# Fitting an antibody to the charged surface of Gsl3590

How do you grip a surface whose side chains are already comfortable in water? Our site on the Gsl3590 protein mixes lysines, arginines and acids with small nonpolar patches and exposed backbone. Covering polar groups costs them their water, and a binder must repay that cost through hydrogen bonds, charge pairing and close fit.

Here is the target: MMRIVEEALGCKWSLEILNQVRRGVHRPGALARSLDGLSTKVLNDRLGEFVRYGLLEKRSYPEIPPHVEYTLTDFGRRFVDVLDSIEQLQREVSDPEK

And our starting antibody Fv: VH: QVQLQQPGAELVMPGASVKLSCKASGYDFTKFFIHWVKQRPGEGLEWIGEINTLTGRTNDNQKFKGKATLTVDKSSSTAYMQLSSLTSEDSAVYYCARTDDTPSSFDTMAYWGQGTSVTVSS VL: DIQMTQSPSSLSASLGGKVTITCKASQDILDFLAWYQHKPGKGPRLLIHYTDDLEPGIPSRFSGSGSGRDYSFSISNLEPVDIATYYCLQTYYLSTFGAGTKLELK

Modelled complex:
């Protein structure tokens, strides 16, 4: 298994956070509110890992007040597409109708 | 072991430009941001900007726009800061720093170079 | 930009005592607050990240707390090696150092 997949899937929240970012939830406060039971510390740990591996980018906006957003990179979009395929295979194996 | 190597000193003339180097070793250069920090004699620390060493994208303190330009050379694991149109206000120690190992502090400076002392004089 | 107001600008304290330094941000910085120690002739040393998380190897007599806009840093059981200038740093939006607090022992 690739090291990036191991790191990305090593925490329950990883896929859920990436999916929220894909759906347009880009602000850290909004991400924290969108996932019940997700602590801010766990969120920030995951976001940092995703930036380190090049899956997300932290963008700074000089509005009033200033804010930040986390968005998928081109690599991040391709990575999530791969994860979607893996999840689909898992559902096919686990589906009682198989 | 993480190391950031900076030249000890640079003597430059007013109006000139200087390109400061920060050579990294002991880790995967593209996995961590590099930051630059200024300190004038007797003054506090002042953040200049950061560069994503993977993508080359920067975030800069507005005060240093037009003064400082951050770049990287991935092949030599070296970050650079060019200071332009030098004046006496630019005489300072300039540090480079790498971000922390802990992901939740990915934007926090943890490993520092020794600093380069820039002196602007004729 | 986010302004960081650090207080006090200087402190004198006794060996074995306790000091507290504060930083107030101009907006909520969501706990993205670090504390640094800086001694002359050396690069700064990261003590605490993310408000209250001690860096590896940093003694437990250093501590941080706070939330929102208001953050505190304390040193207990002061030792001679703690003579330094201390800085807060917000890293939520770009980065901003506080002005620093010079600590001296009586």
């Amino acid at each position: 298994m690739m090291r990036i997949v191991e790191e990305a899937l090593g925490c329950k929240w990883s896929l859920e956070i990436l999916n929220q970012v894909r759906r347009g939830v880009h602000r850290p406060g909004a991400l924290a509110r969108s996932l019940d039971g997700l602590s801010t510390k766990v969120l920030n740990d995951r976001l940092g890992e995703f930036v380190r591996y090049g899956l997300l980018e932290k963008r700074s906006y000089p509005e009033i007040p200033p804010h930040v957003e986390y968005t998928l990179t081109d690599f991040g979009r391709r990575f999530v597409d791969v994860l979607d395929s893996i999840e689909q295979l898992q559902r096919e194996v686990s589906d009682p109708e198989k | 072991q993480v190391q950031l190597q900076q030249p000890g000193a640079e003597l430059v003339m007013p109006g000139a430009s200087v390109k400061l180097s920060c050579k990294a070793s002991g880790y995967d250069f593209t996995k961590f941001f590099i930051h630059w920090v200024k300190q004038r004699p007797g003054e506090g620390l002042e953040w200049i900007g950061e560069i994503n060493t993977l993508t080359g994208r920067t975030n800069d303190n507005q005060k240093f726009k037009g003064k400082a330009t951050l770049t990287v050379d991935k092949s030599s694991s070296t970050a650079y800061m060019q200071l332009s149109s030098l004046t006496s206000e630019d005489s300072a120690v300039y540090y480079c720093a790498r971000t922390d190992d802990t992901p939740s502090s990915f934007d926090t400076m943890a490993y520092w170079g020794q600093g380069t002392s820039v002196t602007v004089s004729s | 930009d986010i302004q960081m107001t650090q207080s006090p600008s200087s402190l004198s304290a006794s060996l074995g005592g306790k000091v507290t330094i504060t930083c107030k941000a101009s907006q909520d910085i969501l706990d993205f607050l670090a504390w640094y120690q800086h001694k002359p002739g050396k690069g700064p040393r990261l003590l605490i990240h993310y408000t209250d998380d001690l860096e590896p190897g940093i003694p437990s007599r250093f501590s941080g707390s706070g939330s929102g806009r208001d953050y505190s840093f304390s040193i207990s059981n002061l030792e001679p090696v703690d003579i330094a200038t201390y800085y807060c740093l917000q890293t939520y939006y770009l980065s901003t150092f506080g002005a620093g607090t010079k600590l001296e022992l009586k």

Every structure and binding outcome we discuss is computed, not measured. Numbering runs sequentially along each chain. A script chooses the substitutions, and each trial builds on the best design so far.

## Trial 1: light-chain Tyr92→Phe

The predicted effect of Tyr92→Phe on binding is negative. Phenylalanine keeps the backbone hydrogen bond to target Lys58 and the contact with Val68, adding Pro28. But neighbouring light-chain Tyr93 loses its fit against target Ser60, Tyr61 and Pro62, so the hydroxyl may help position the loop.

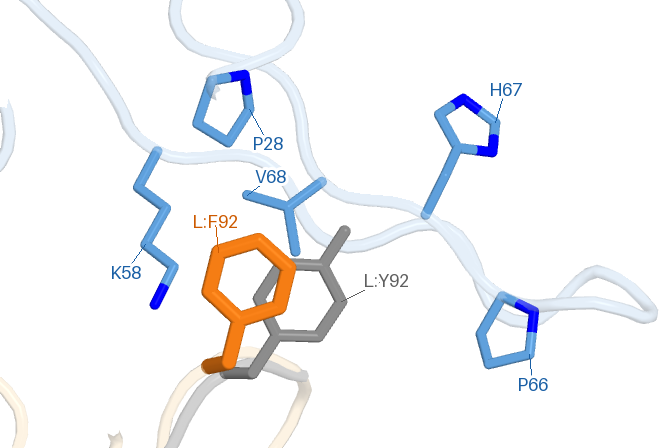
Light-chain Tyr92→Phe, with the old side chain gray, the new one orange, and target residues including Pro28, Lys58 and Val68 blue. Here and below, any dashes link polar atoms that lie close in one sampled model; some don't hold up in repeat predictions, and the text doesn't count them.

## Trial 2: heavy-chain Arg57→Phe

Next to the starting design, the Arg57→Phe variant is predicted to bind worse. Arginine forms a salt bridge with target Glu57, which phenylalanine only grazes. We seem to surrender a charge pair for little return.

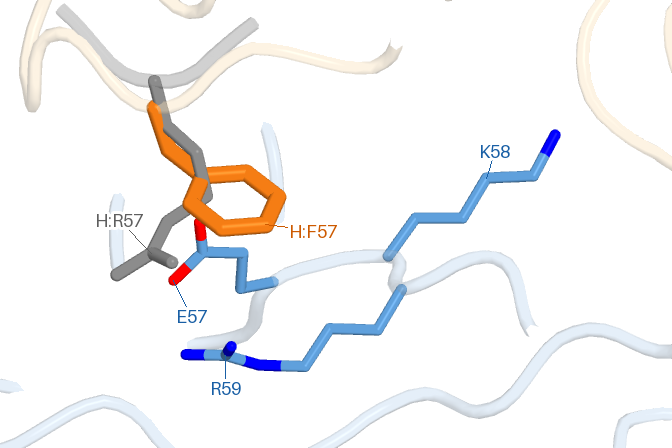
Heavy-chain Arg57→Phe with target Glu57, Lys58 and Arg59.

## Trial 3: light-chain Tyr92→Ser

With Tyr92→Ser, we expect binding to be disfavoured. Tyrosine rests against target Val68, and serine is much smaller, but this variant's structure is too uncertain for us to read its contacts.

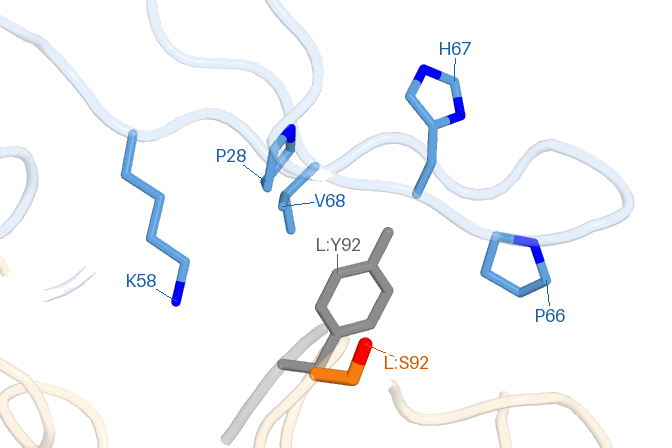
Light-chain Tyr92→Ser with target Pro28, Lys58 and Val68.

## Trial 4: light-chain Phe32→Leu

The modelled interaction benefits from Phe32→Leu. Leucine touches target Asn44 more lightly than the ring does, while light-chain Tyr50 gains a hydrogen bond to the backbone of target Lys41. Perhaps less bulk lets a neighbour settle. We carry leucine forward.

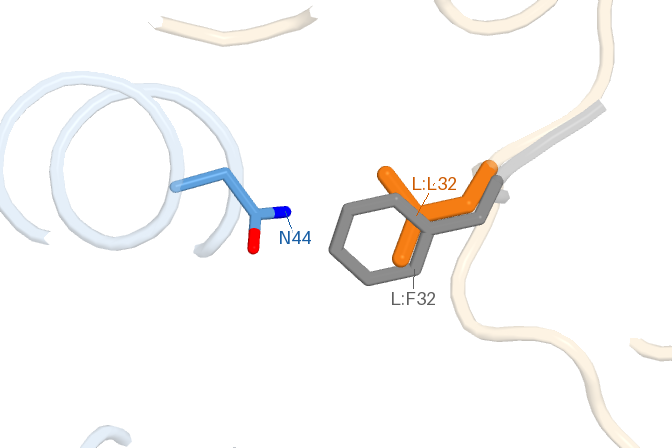
Light-chain Phe32→Leu with target Asn44.

## Trial 5: heavy-chain Asp100→His

Introduced into the best design so far, Asp100→His produces a large gain in predicted binding. Both residues bond to target Arg52 through their backbone, so the local contact does not explain it. Elsewhere, target Asn44 gains a hydrogen bond from the backbone of light-chain Leu30 and contact with light-chain Tyr50, suggesting an indirect effect. We keep histidine.

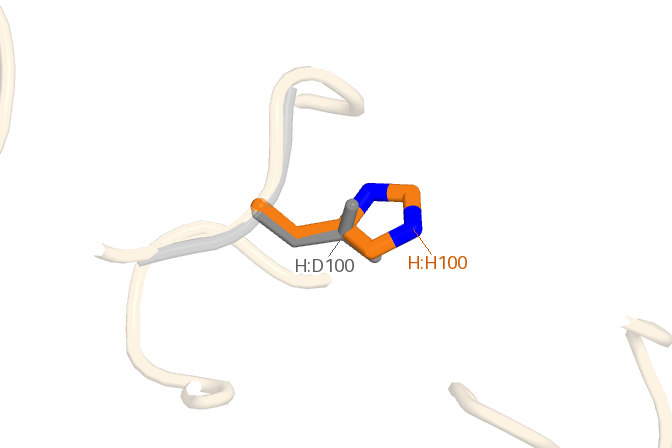
Heavy-chain Asp100→His, with no target residue near enough to draw.

## Trial 6: heavy-chain Pro103→Gln/Phe106→Val

Here is the prediction for Pro103→Gln/Phe106→Val: binding is sharply down. The original pair covers target Asp45, Gly48, Glu49 and Val51. Glutamine retains only Glu49, and valine just brushes Arg52. Glycine leaves a helix open to close approach, and we probably lose that fit, though we cannot apportion the blame.

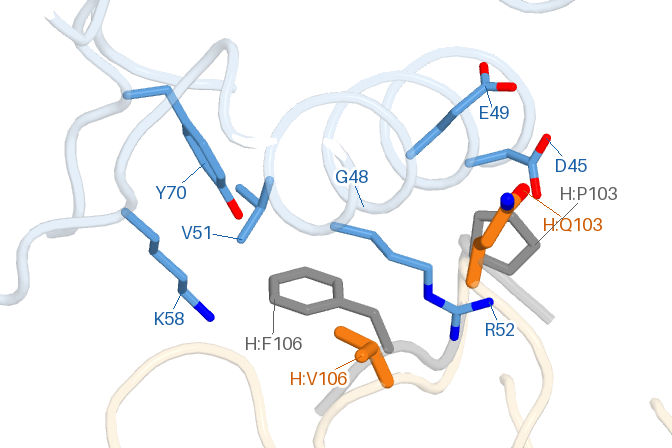
Heavy-chain Pro103→Gln/Phe106→Val with target Asp45, Gly48, Glu49, Val51 and Arg52.

## Trial 7: heavy-chain Arg57→Phe/light-chain Leu94→Tyr

Together, Arg57→Phe/Leu94→Tyr have a positive effect on computed binding. Phenylalanine lies against target Glu57 and Arg59, sacrificing the salt bridge but removing a positive charge near Arg59. Where leucine simply touches target Ser60, tyrosine adds hydrogen bonds and reaches Tyr61. Heavy-chain Asn52 and Thr55 also gain hydrogen bonds to target Glu57, while light-chain Gln27 loses its bond to target Pro66.

Recall that Arg57→Phe alone lost ground. That hints at a role for tyrosine, but the background has changed too. We carry both forward.

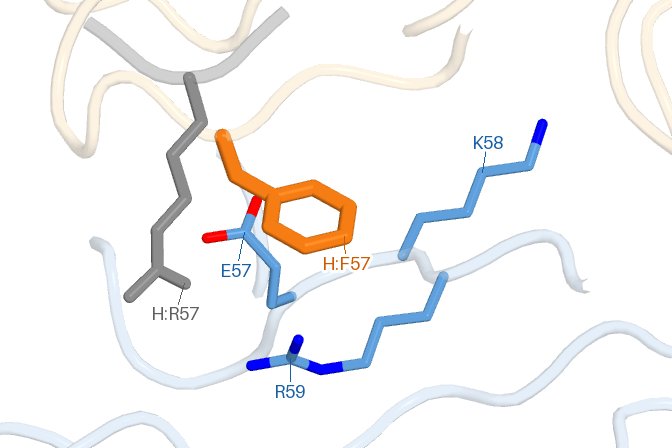
Heavy-chain Arg57→Phe with target Glu57, Lys58 and Arg59.

## Trial 8: heavy-chain Asp101→Gln

Against the best design so far, the Asp101→Gln variant is predicted to bind worse. Its backbone still bonds to target Arg52, but heavy-chain Asn52 and Thr55 release target Glu57. Losing an acid near arginine might matter, but length changes here as well as charge.

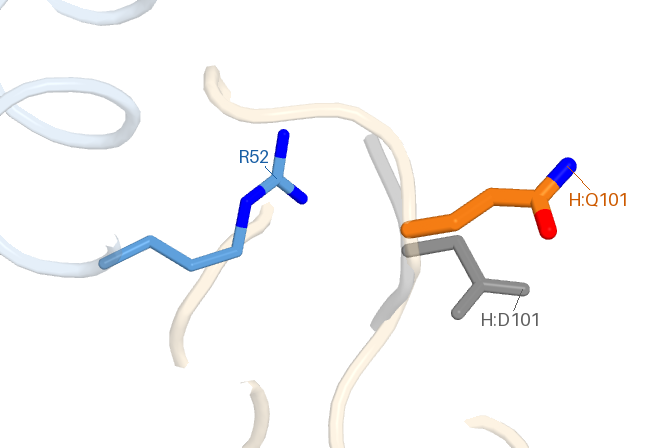
Heavy-chain Asp101→Gln with target Arg52.

## Trial 9: heavy-chain Asn59→Val

Under Asn59→Val, the modelled interaction is strongly disfavoured. Asparagine hydrogen-bonds to the target backbone at Lys58 and Ser60. Valine's side chain cannot, and finds no lasting contact. The bonds to target Glu57 go too. This strand appears to need a polar partner.

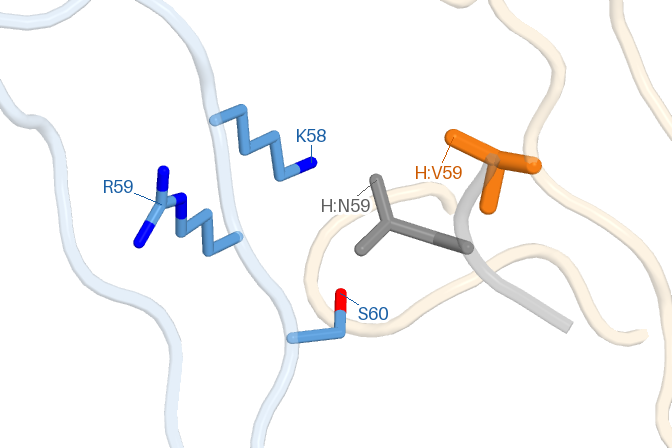
Heavy-chain Asn59→Val with target Lys58, Arg59 and Ser60.

## Trial 10: heavy-chain Asp101→Glu

With Asp101→Glu, the predicted interaction suffers. The backbone bond to target Arg52 survives, but heavy-chain Asn52 and Asn59 lose bonds to target Glu57 and Ser60, respectively. Charge alone is evidently insufficient: glutamine and glutamate are both longer than aspartate, so length may be the issue.

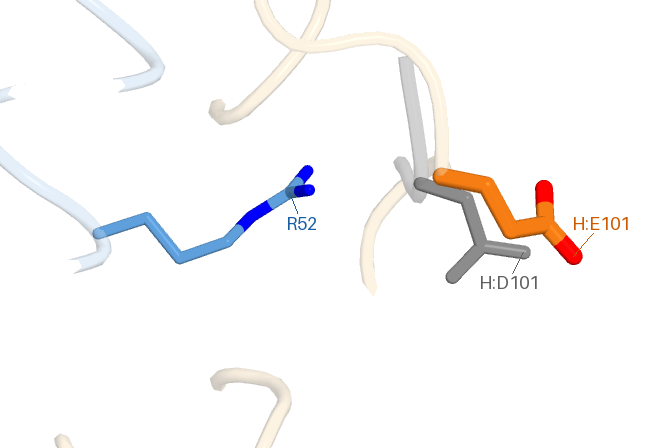
Heavy-chain Asp101→Glu with target Arg52.

## Trial 11: light-chain Leu30→Ile

Introducing Leu30→Ile produces a loss in computed binding. Leucine sits against target Pro28 and bonds through its backbone to Asn44, whereas isoleucine only skims these and Thr40. The atoms are the same, but branching nearer the backbone probably spoils the fit.

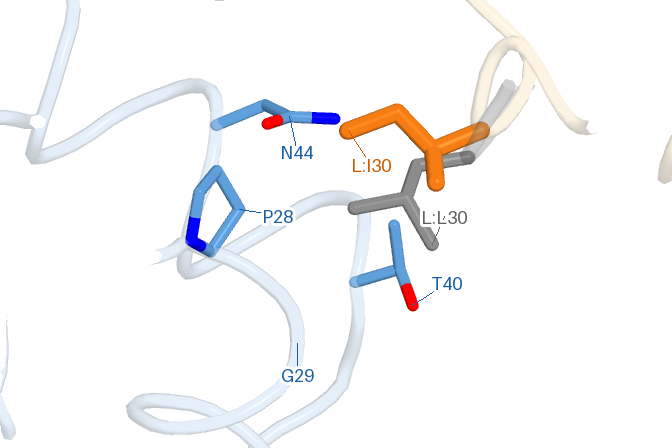
Light-chain Leu30→Ile with target Pro28, Thr40 and Asn44.

## Trial 12: heavy-chain Phe32→Leu/Ser104→Gly

The call for Phe32→Leu/Ser104→Gly is that predicted binding is far down. Leucine preserves contact with target Arg52, while glycine trades serine's fit against target Asn44 and Asp45 for a backbone bond to Asp45. A lost ring beside arginine or a floppier loop could each be responsible.

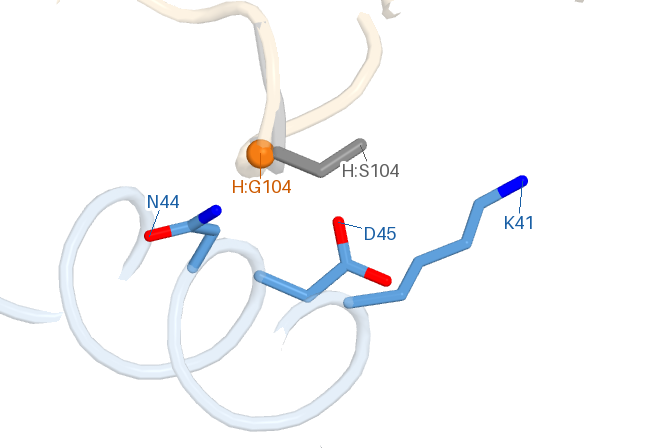
Heavy-chain Ser104→Gly with target Lys41, Asn44 and Asp45.

## Trial 13: light-chain Tyr50→Lys/Tyr93→Trp

The expected effect of Tyr50→Lys/Tyr93→Trp on binding is strongly negative. Lysine gives up tyrosine's hydrogen bonds with target Lys41 and Asn44; it pairs with Asp45 but brings like charge near Lys41. Tryptophan covers the same residues as its predecessor, yet loses the bond to target Glu63's backbone. Either substitution could contribute.

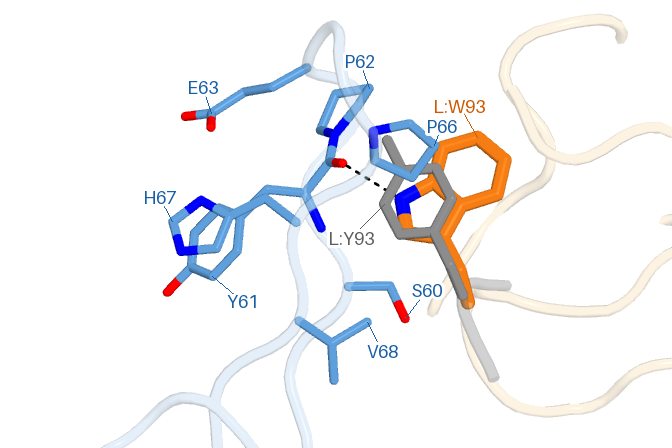
Light-chain Tyr93→Trp with target Tyr61, Glu63, Pro66 and Val68.

## Trial 14: light-chain Leu32→Thr

The Leu32→Thr variant is predicted to bind about as well as the best design so far. Contact with target Asn44 becomes faint, suggesting that avoiding a bulky ring matters more here than touching Asn44. Leucine stays.

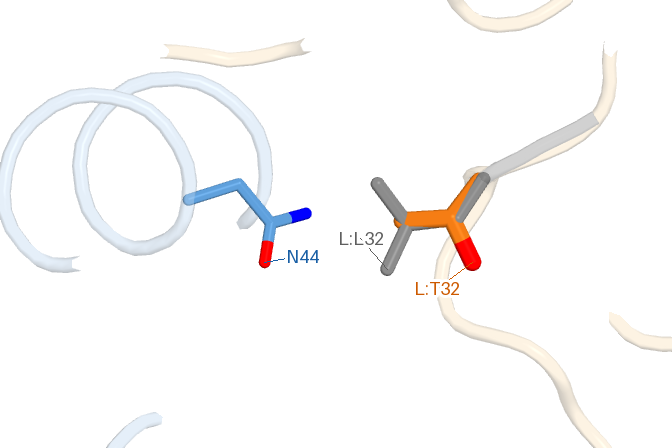
Light-chain Leu32→Thr with target Asn44.

## Trial 15: heavy-chain Pro103→Asn

Under Pro103→Asn, we expect the interaction to be disfavoured. Asparagine keeps target Asp45 and Glu49 and adds a hydrogen bond to Arg52, but leaves Gly48, as glutamine did. Proline's compact, rigid ring seems worth more than the added bond.

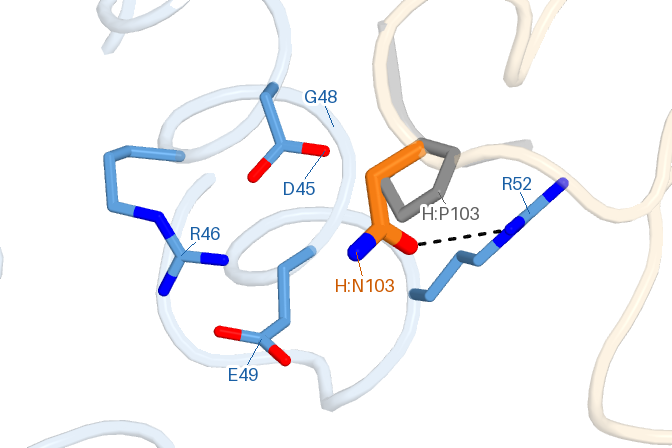
Heavy-chain Pro103→Asn with target Asp45, Gly48, Glu49 and Arg52.

## Trial 16: heavy-chain Ser105→Asp

The computed interaction suffers with Ser105→Asp. Neither residue consistently touches the target. Light-chain Leu30 slips off target Pro28, but the contacts give no direct explanation.

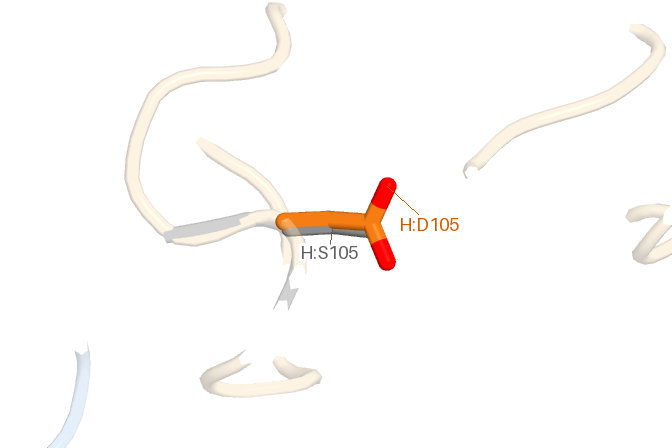
Heavy-chain Ser105→Asp, with no target residue near enough to draw.

## Trial 17: heavy-chain Lys31→Ala

Introducing Lys31→Ala produces a large loss in predicted binding. Despite their like charges, lysine lies against target Arg52, which alanine scarcely reaches. Lysine's long hydrocarbon stem may supply useful surface. The bonds to target Glu57 also vanish, as in several other losing variants, so the cause may not be purely local.

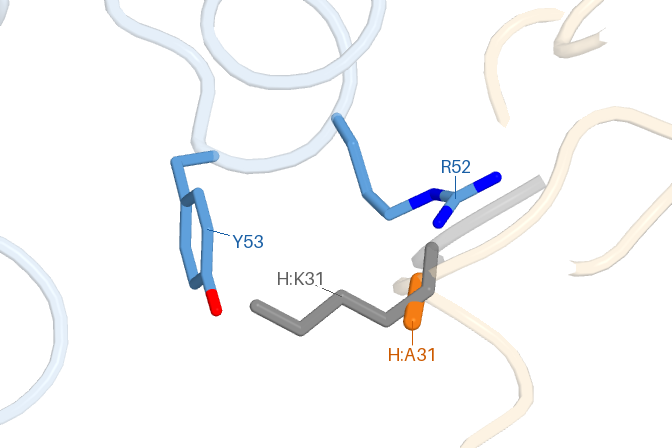
Heavy-chain Lys31→Ala with target Arg52 and Tyr53.

## What this target wants

Our best design combines heavy-chain Arg57→Phe/Asp100→His with light-chain Phe32→Leu/Leu94→Tyr. It is predicted to bind far better than the start, with a confidently modelled interface.

Its sequence is: VH: QVQLQQPGAELVMPGASVKLSCKASGYDFTKFFIHWVKQRPGEGLEWIGEINTLTGFTNDNQKFKGKATLTVDKSSSTAYMQLSSLTSEDSAVYYCARTHDTPSSFDTMAYWGQGTSVTVSS VL: DIQMTQSPSSLSASLGGKVTITCKASQDILDLLAWYQHKPGKGPRLLIHYTDDLEPGIPSRFSGSGSGRDYSFSISNLEPVDIATYYCLQTYYYSTFGAGTKLELK

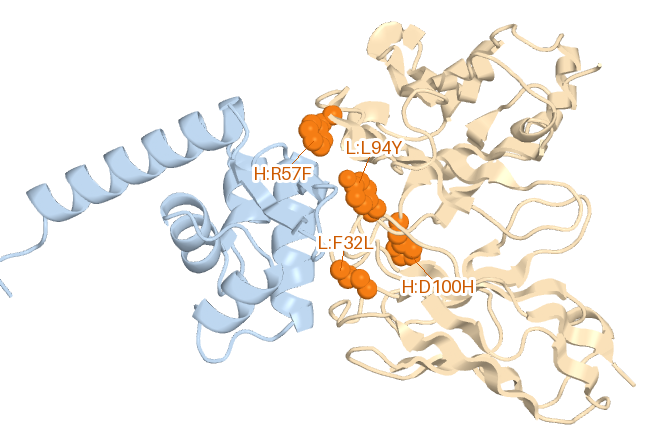
The final complex, with the target pale blue, the binder pale orange and the substituted side chains as orange spheres.

Along the target helix, the predictions favour close fit: heavy-chain Pro103 and Phe106 over target Gly48, and long heavy-chain Lys31 and aromatic Phe32 beside target Arg52, with short Asp101 on the same binder chain. Light-chain Leu30 and Tyr50 hold target Asn44. Acids at light-chain 53 and heavy-chain 107 pair with target Lys41 and Lys58, though neither is tested.

Along the strand and loop, they favour partners for exposed backbone: heavy-chain Asn59 and light-chain Tyr93 and Tyr94, the last alongside heavy-chain Phe57. They also prefer histidine at heavy-chain 100, tyrosine at light-chain 92 and a modest side chain at light-chain 32.

They argue against lengthening heavy-chain Asp101, trimming Lys31, making Asn59 nonpolar or placing an acid at Ser105, and against shifting the branch of light-chain Leu30. In these models, a new hydrogen bond or salt bridge does not reliably repay a lost fit.